Side-chain swaps in a minibinder against a DUF1573 domain-containing protein

The target is a DUF1573 domain-containing protein from Desulfobacteraceae bacterium.

Target sequence: MLPGGEGGITLKVDTRGYSGRVHKSATVYSNDPRSKSRLITLEAFIRPLISIAPAVVYLEGKTGHIVKTSVEIKGKRGRELTLEPVHFDLQDKVVYTLEEIEPGIKYTVHFSNVQDLSGTSFGLLRLKTNYPEKPEVSIRIRCRFGP

Starting binder: QNPPYPFKAYDLYDLDDDDDDDDDEELKEFLKEARKLLKKAKKNKNAVYKLTLKAKDGEEIFVSAPVYADVKLIKEVTLKVEDGTVTLTVKFKQ

The two are predicted to dock like this:
């Protein structure tokens, strides 16, 4: 017997930070001998308006080492995308640059840590876009450096 | 919002137009699999629900929600998107 509140089953899928396939399922058992079990599935395919890959940046290593990584940002085909950084809260720990790989189509954000970075830090890079539906996108950054 | 009427076992929305051919092979595979599930459900008289939803931020979400239960036992099916969450609710008759 599944907890369903008002005699129902609810499946939830968080789409934020995902693209492509997600899946959830549940089996419901009944007191009715004529229908002992029921399978409920939710399959979804998520296609974001602006693709950000990866959506979370990890900079991890030993203090004293420099780690570099990048994020690709692409807009909708046939629709010019512009990006403008408007907020970054790791400026004393992480350096970034925004590069236009294909004008209006494809961008790369390059990240690297500062030389002496130690400990765990979290931050955010926010960029303004020209898309009315998605006026802002974010890249989350996690740093973990130590001995 | 939620649909205004109960879904029947064979009452599926067509997927959105395939214009542009988006070059998204993973989406094409997902849609092909969803069509196979529809055929199987019709043969077995089970419910399969397919919808395309758009979020406020222009995100497209293609949903295939097979419900393997006698359609006579289903009271209500609701599928919605709120704040980046897809919610499927199935209520059964007592």
């Amino acid at each position: 017997m599944l907890p369903g509140g008002e005699g129902g089953i609810t499946l939830k899928v968080d789409t934020r930070g995902y693209s492509g396939r997600v899946h959830k399922s549940a089996t419901v058992y009944s007191n009715d001998p004529r229908s002992k079990s029921r399978l409920i599935t939710l399959e979804a395919f998520i296609r974001p308006l602006i693709s950000i890959a990866p959506a979370v940046v990890y900079l991890e290593g030993k203090t004293g080492h420099i780690v570099k990584t990048s994020v690709e940002i692409k807009g909708k085909r046939g629709r010019e995308l512009t990006l403008e950084p408007v907020h970054f809260d790791l400026q004393d720990k992480v350096v970034y640059t925004l590069e236009e790989i294909e004008p209006g189509i494809k961008y790369t954000v390059h990240f690297s840590n500062v030389q002496d970075l130690s400990g765990t830090s979290f931050g955010l890079l926010r960029l303004k876009t020209n898309y009315p539906e998605k006026p802002e996108v974010s890249i989350r950054i996690r740093c973990r450096f130590g001995p | 919002q939620n649909p205004p009427y109960p879904f029947k076992a064979y009452d599926l929305y067509d997927l959105d137009d395939d214009d542009d051919d988006d070059d998204d092979e993973e989406l094409k595979e997902f849609l092909k699999e969803a069509r196979k599930l529809l055929k199987k459900a019709k043969k077995n008289k089970n419910a399969v629900y397919k919808l395309t939803l758009k979020a406020k931020d222009g995100e497209e979400i293609f949903v295939s929600a097979p419900v393997y239960a006698d359609v006579k036992l289903i009271k209500e099916v609701t599928l919605k998107v709120e704040d980046g969450t897809v919610t499927l609710t199935v209520k059964f008759k007592q």

All structures and changes in binding described here are computed predictions, unconfirmed by measurement.

1. The first trial is Tyr68→Leu + Leu88→Val, on binder strands 2 and 4. Tyr68 rests on target Leu39 and Leu88 on target Leu42. When the pair is modeled, the complex is strongly destabilized, and the starting design remains the baseline. No reliable binding arrangement emerges, so the new contacts are unknown and neither swap can be singled out.

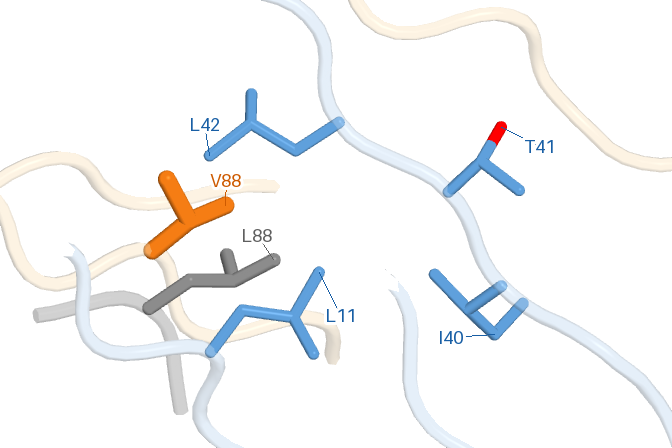
Leu88→Val near target Leu11, Ile40, Thr41 and Leu42, with the old side chain gray, the new one orange and the target blue. Only one of the repeated predictions is pictured each time, with dashes for its possible hydrogen bonds; some don't hold up in repeat predictions, and the text doesn't count them.

2. Phe62→Tyr + Pro66→His alters strand 2, where Phe62 lies against target Arg47 and Pro66 against target Thr41. Relative to the baseline, the pair makes a better predicted binder, and both swaps are carried forward. Tyr62 hydrogen-bonds to Arg47, while His66 keeps the backbone pairing with Thr41 but loses the packing. The added hydroxyl may help, as may removing a proline, which suits strands poorly.

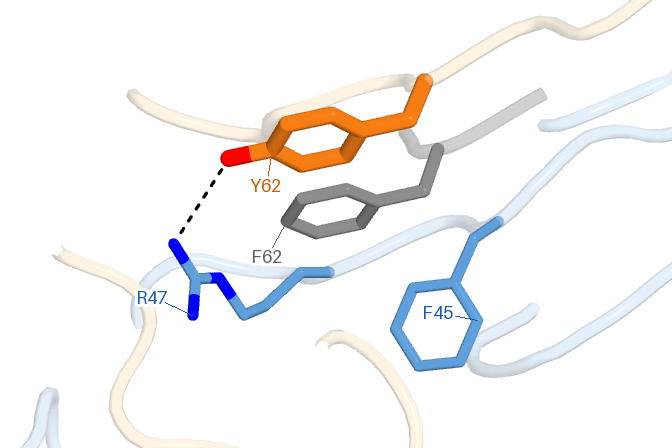
Phe62→Tyr beside target Phe45 and Arg47.

3. In Leu27→Met + Ile61→Thr, the helix 1 leucine touches target Phe45 and Arg47, and the strand 2 isoleucine touches target Thr15. The predicted effect on affinity is severely detrimental. Met27 keeps the same partners, but Thr61 only grazes the target, and binder Glu59 and Glu60 lose packing. The smaller, more polar threonine may loosen this end of the strand.

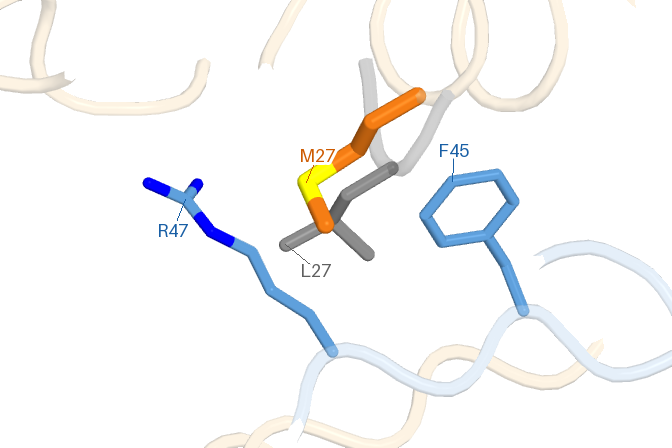
Leu27→Met beside target Phe45 and Arg47.

4. Next is Glu60→Asn + Lys93→Arg. Glu60, on strand 2, forms salt bridges with target Arg47 and Lys76, while the loop residue Lys93 hardly reaches the target. The pair amounts to a predicted downgrade to binding. Asn60 retains only the backbone bond to Arg47, and Arg93 stays peripheral. Losing a negative charge beside basic target residues is the likely cost.

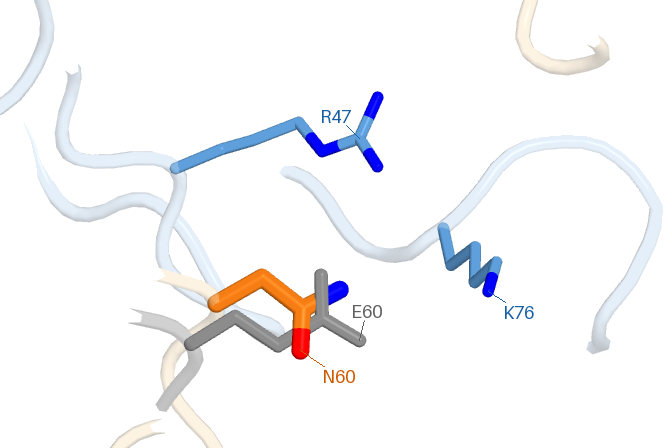
Glu60→Asn near target Arg47 and Lys76.

5. Glu60→Ala + Phe92→Leu changes the same glutamate and a strand 4 ring that sits against target Val28, Arg38 and Ile40. For binding, the pair is predicted to be harmful. Ala60 makes no salt bridge, and Leu92 only brushes target Gly7 and Arg38. Either the lost charge or the lost aromatic surface could be responsible.

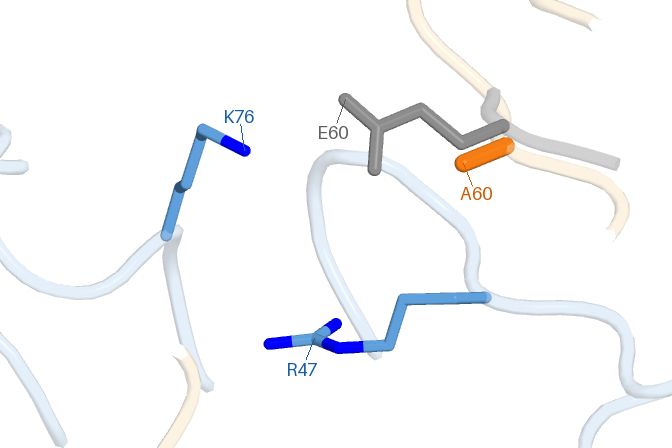
Glu60→Ala near target Arg47 and Lys76.

6. Glu59→Thr + Ser64→Arg + Tyr68→Asn spans strand 2. Glu59 touches target Ile46 and Pro48, Ser64 pairs with the backbone of target Glu43, and Tyr68 covers target Leu39 and Thr41. Predicted binding after these swaps is stronger, and all three enter the baseline. Thr59 keeps Pro48 and Asn68 keeps Leu39. Arg64 adds packing and a salt bridge with Glu43, plausibly outweighing its closeness to the positive target Arg21. Binder Asp23 also gains a salt bridge with target Arg77.

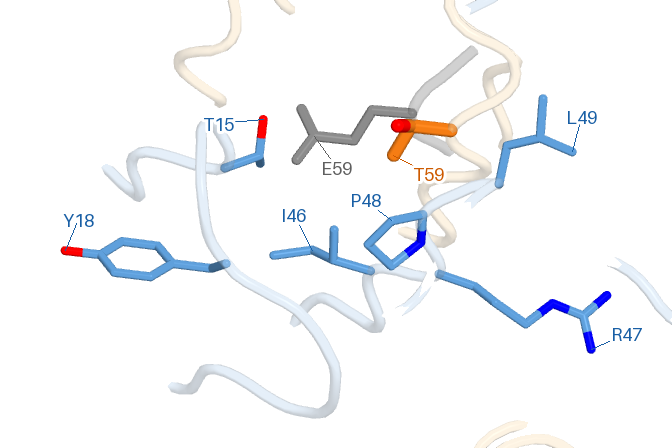
Glu59→Thr among target Thr15, Tyr18, Ile46, Arg47, Pro48 and Leu49.

7. In Glu60→Pro + Tyr62→Phe, the glutamate starts out salt-bridged to target Arg47, and the tyrosine now rests on target Phe45. When the pair is modeled, the complex is destabilized. Both new residues touch Arg47 and keep their backbone pairing, but the salt bridge is gone, and binder Thr59 leaves target Pro48. The missing charge at position 60 again offers an explanation.

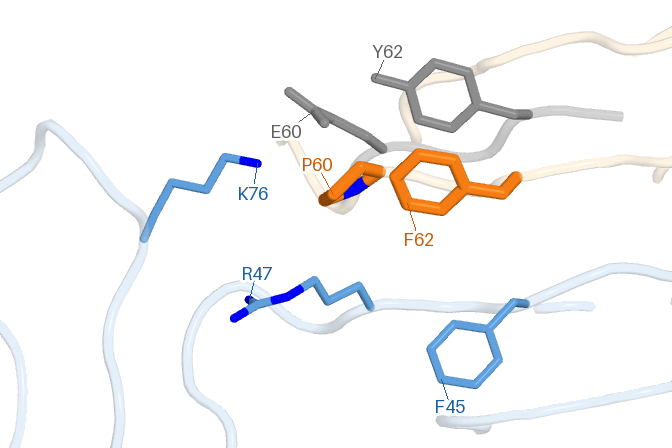
Glu60→Pro + Tyr62→Phe near target Phe45, Arg47 and Lys76.

8. Asn2→Lys + Asp57→Trp + Val63→Lys involves residues with little direct contact. In the loops, Asn2 has no stable partner and Asp57 skims target Leu49, Glu133 and Lys134. Val63, on strand 2, skims target Leu42 through Ala44. Relative to the baseline, the result is a much poorer predicted binder. Lys2 stays free, Trp57 just reaches Glu133, and Lys63 presses on Ala44. Placing a charge in this largely nonpolar spot may be costly, although the contacts do not settle the cause.

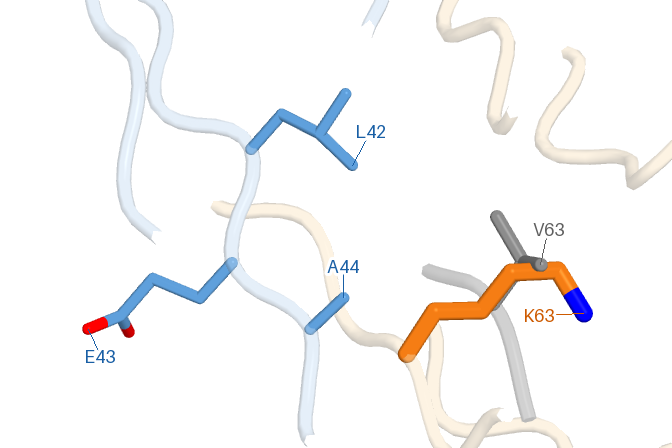
Val63→Lys near target Leu42, Glu43 and Ala44.

9. Arg64→Gly + Phe92→Leu replaces the partner of target Glu43 and the ring against target Val28, Arg38 and Ile40. The expected effect on affinity is severely detrimental. Gly64 keeps only backbone pairing, and Leu92 again makes just glancing contact. Both strands lose side-chain support, and the flexibility of glycine may further weaken strand 2.

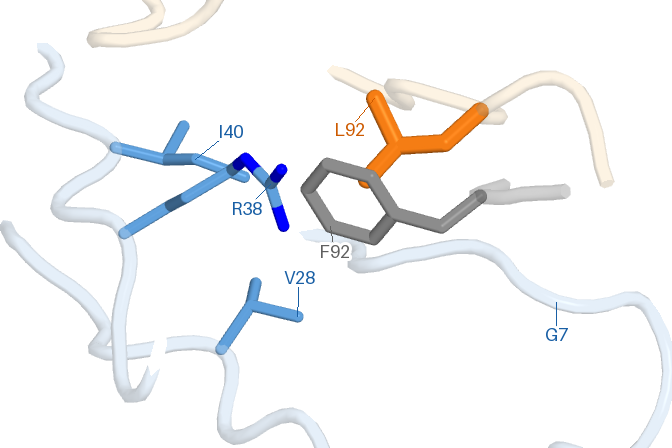
Phe92→Leu near target Gly7, Val28, Arg38 and Ile40.

10. Phe7→Gln + Val90→Tyr changes a loop residue with no lasting target contact and a strand 4 valine resting on target Ile40. The pair is predicted to be about neutral for binding, and the baseline stands. Gln7 remains unengaged, while Tyr90 adds packing on target Ile9. The salt bridge from binder Asp23 to target Arg77 disappears, perhaps offsetting that gain.

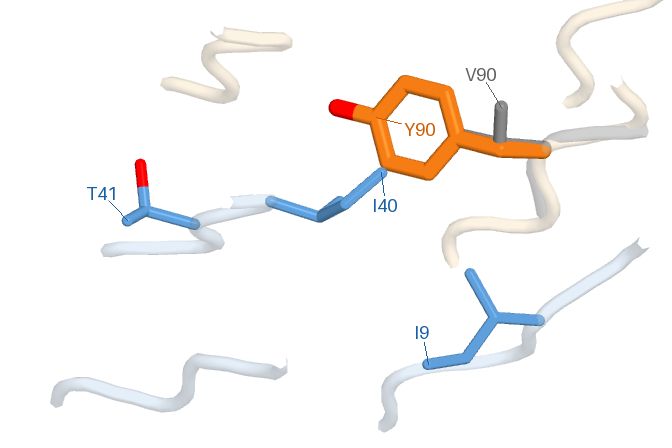
Val90→Tyr near target Ile9, Ile40 and Thr41.

11. Glu60→Pro + Gly84→Asn combines the glutamate bridging to target Arg47 with a loop glycine whose backbone bonds to target Thr15. For binding, the pair is expected to be harmful. Asn84 keeps those bonds and touches target Arg16, but Pro60 loses both the salt bridge and the backbone pairing. Binder Asp22 also releases Arg47, and binder Asp83 releases Arg16. A weaker hold on Arg47 probably contributes.

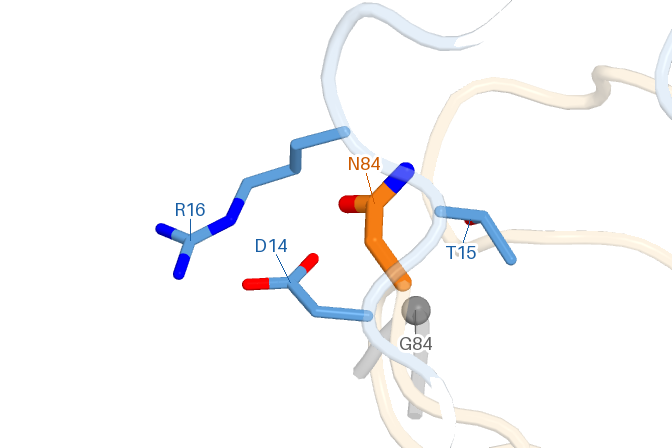
Gly84→Asn near target Asp14, Thr15 and Arg16, with the old binder laid onto the new pose.

12. In Val67→Lys + Leu73→Gln, the strand 2 valine lightly touches target Leu39 and Ile40, and the loop leucine lightly touches target Arg38. Predicted binding after these swaps is much weaker. Gln73 gains a hydrogen bond to Arg38 and Lys67 stays marginal, while binder Thr85 and Val86 lose their packing on target Lys12 and Leu42. The replaced nonpolar residues may support the binder's fold and so position strand 4.

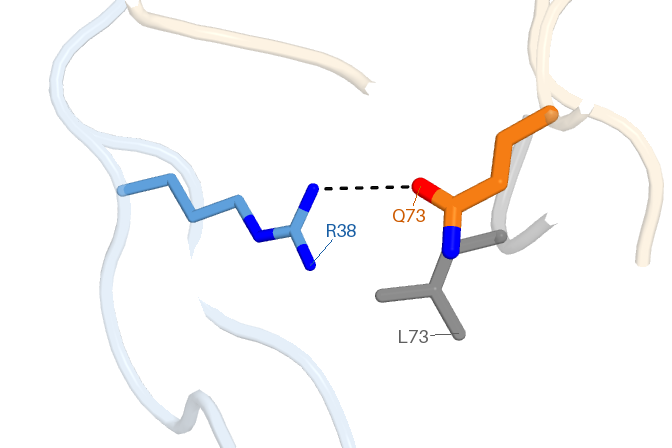
Leu73→Gln beside target Arg38, with the old binder laid onto the new pose.

13. Thr59→Glu + Val86→Ile changes residues that touch target Pro48 and Leu42, respectively. When the pair is modeled, the complex is essentially unaffected, and neither swap is kept. Glu59 regains target Ile46, and Ile86 extends to target Val13 and Thr15. Unless the swaps cancel, this suggests that Thr59 matters little to the gain in trial 6.

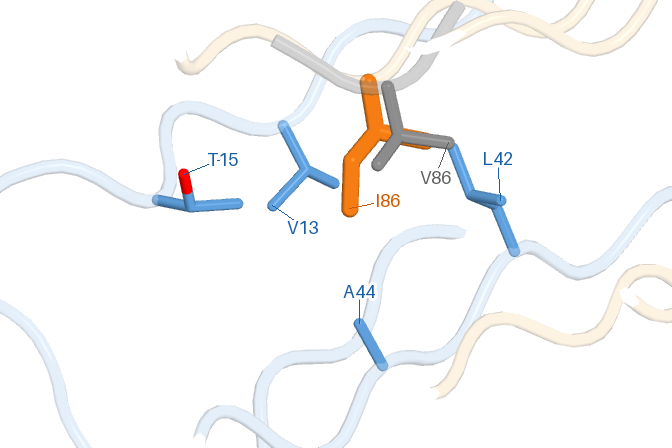
Val86→Ile near target Val13, Thr15, Leu42 and Ala44.

14. In Val81→Phe + Leu88→Tyr, the strand 3 valine has no regular target contact, and the strand 4 leucine rests on target Leu42. Relative to the baseline, the pair makes a better predicted binder, and both swaps are adopted. Phe81 just reaches target Thr15, while Tyr88 spreads across target Ile40, Thr41 and Leu42. Fuller coverage of this largely nonpolar patch is a plausible reason, though Phe81 may also contribute.

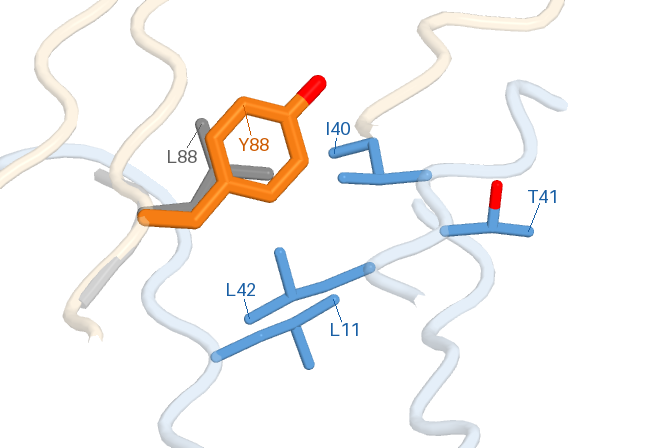
Leu88→Tyr near target Leu11, Ile40, Thr41 and Leu42.

15. Asp23→Glu + Thr87→Glu changes a loop aspartate salt-bridged to target Arg77 and a strand 4 threonine touching target Lys12. No appreciable effect on affinity is expected, and the baseline stands. Glu87 touches target Thr10 and forms a salt bridge with Lys12, but Glu23 loses Arg77. Trading one charge pair for another may leave little net change.

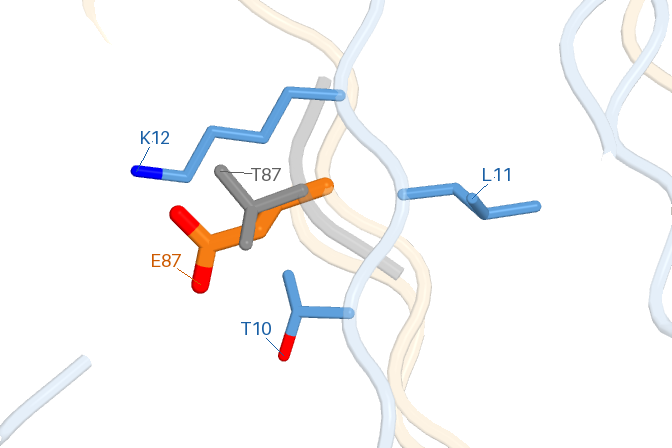
Thr87→Glu near target Thr10, Leu11 and Lys12.

16. Gly58→Pro + Ala69→Trp acts at opposite ends of strand 2. Gly58 grazes target Arg47, Leu49 and Glu133, and Ala69 sits against target Arg38. The pair amounts to a large predicted downgrade, with no dependable model of the complex. Proline may distort the strand or tryptophan may crowd Arg38, but there are no contacts to check either idea.

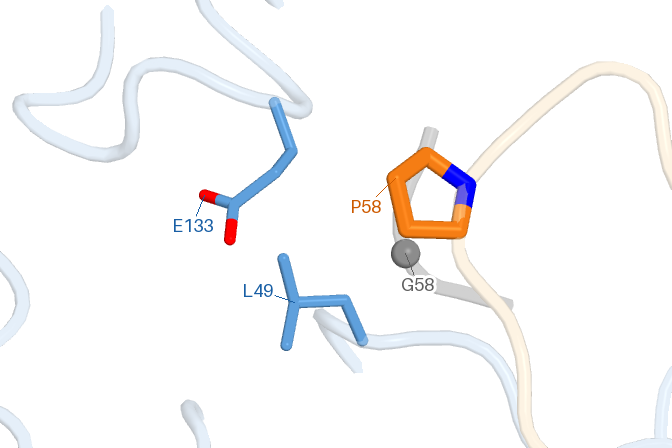
Gly58→Pro near target Leu49 and Glu133, with the variant laid onto the earlier design's pose.

17. In Tyr62→Phe + Tyr88→Met, Tyr62 now makes only backbone pairing with target Phe45, while Tyr88 covers target Ile40 through Leu42. For binding, the pair is predicted to be inconsequential, so both tyrosines stay. Phe62 touches Phe45 and target Arg47, and Met88 still spans Ile40 and Leu42. Neither hydroxyl appears essential, and reach may matter more than aromaticity at position 88.

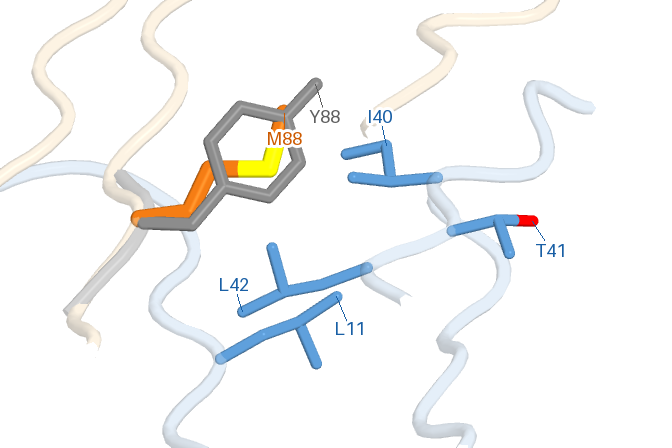
Tyr88→Met near target Leu11, Ile40, Thr41 and Leu42.

18. Leu27→Tyr + Phe30→His alters helix 1. Leu27 touches target Phe45 and Arg47, and Phe30 covers target Arg21, Glu43, Ala44 and Phe45. Predicted binding after these swaps is weaker. Tyr27 finds no stable partner, His30 keeps only Phe45, and binder Glu33 loses its salt bridge with Arg21. The more polar pair probably seats the helix less well.

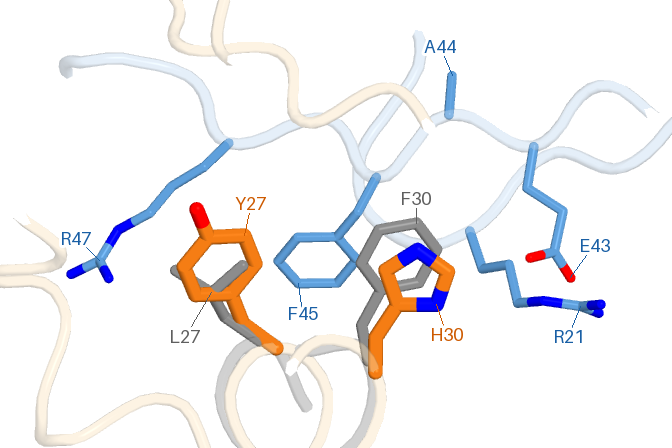
Leu27→Tyr + Phe30→His near target Arg21, Glu43, Ala44, Phe45 and Arg47.

The best design overall comes from trial 14 and carries Glu59→Thr + Phe62→Tyr + Ser64→Arg + Pro66→His + Tyr68→Asn + Val81→Phe + Leu88→Tyr. It is predicted to bind far better than the starting design, and its interface is modeled with confidence.

Final binder: QNPPYPFKAYDLYDLDDDDDDDDDEELKEFLKEARKLLKKAKKNKNAVYKLTLKAKDGTEIYVRAHVNADVKLIKEVTLKFEDGTVTYTVKFKQ

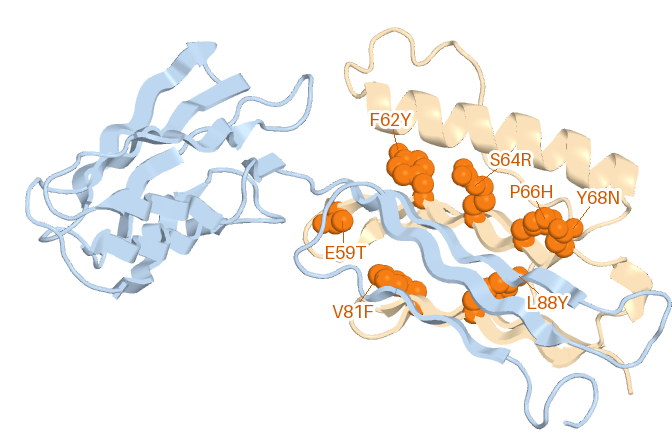
The whole final complex, with the target pale blue, the binder pale orange and side chains that differ from the start as orange spheres.

The predictions favor a binder that pairs backbone to backbone with two target strands: strand 2 along target Leu39 to Arg47, and strand 4 with its preceding loop along target Ile9 to Thr15. They favor a long or aromatic side chain at binder position 88 over target Ile40 and Leu42, and phenylalanine at 92 against target Val28, Arg38 and Ile40. Around target Phe45, they favor binder Leu27 and Phe30 and an aromatic ring at 62. The preferred charges are glutamate at binder position 60 for target Arg47 and arginine at 64 for target Glu43.

Designs fare worse in the predictions when they remove the charge at binder position 60, shrink 88 or 92, put glycine at 64, or make 61, 63, 67 or 73 polar, even though some of these residues hardly touch the target. Proline at 58 combined with tryptophan at 69 is also disfavored. Because every trial combines swaps, these preferences for individual positions remain inferences.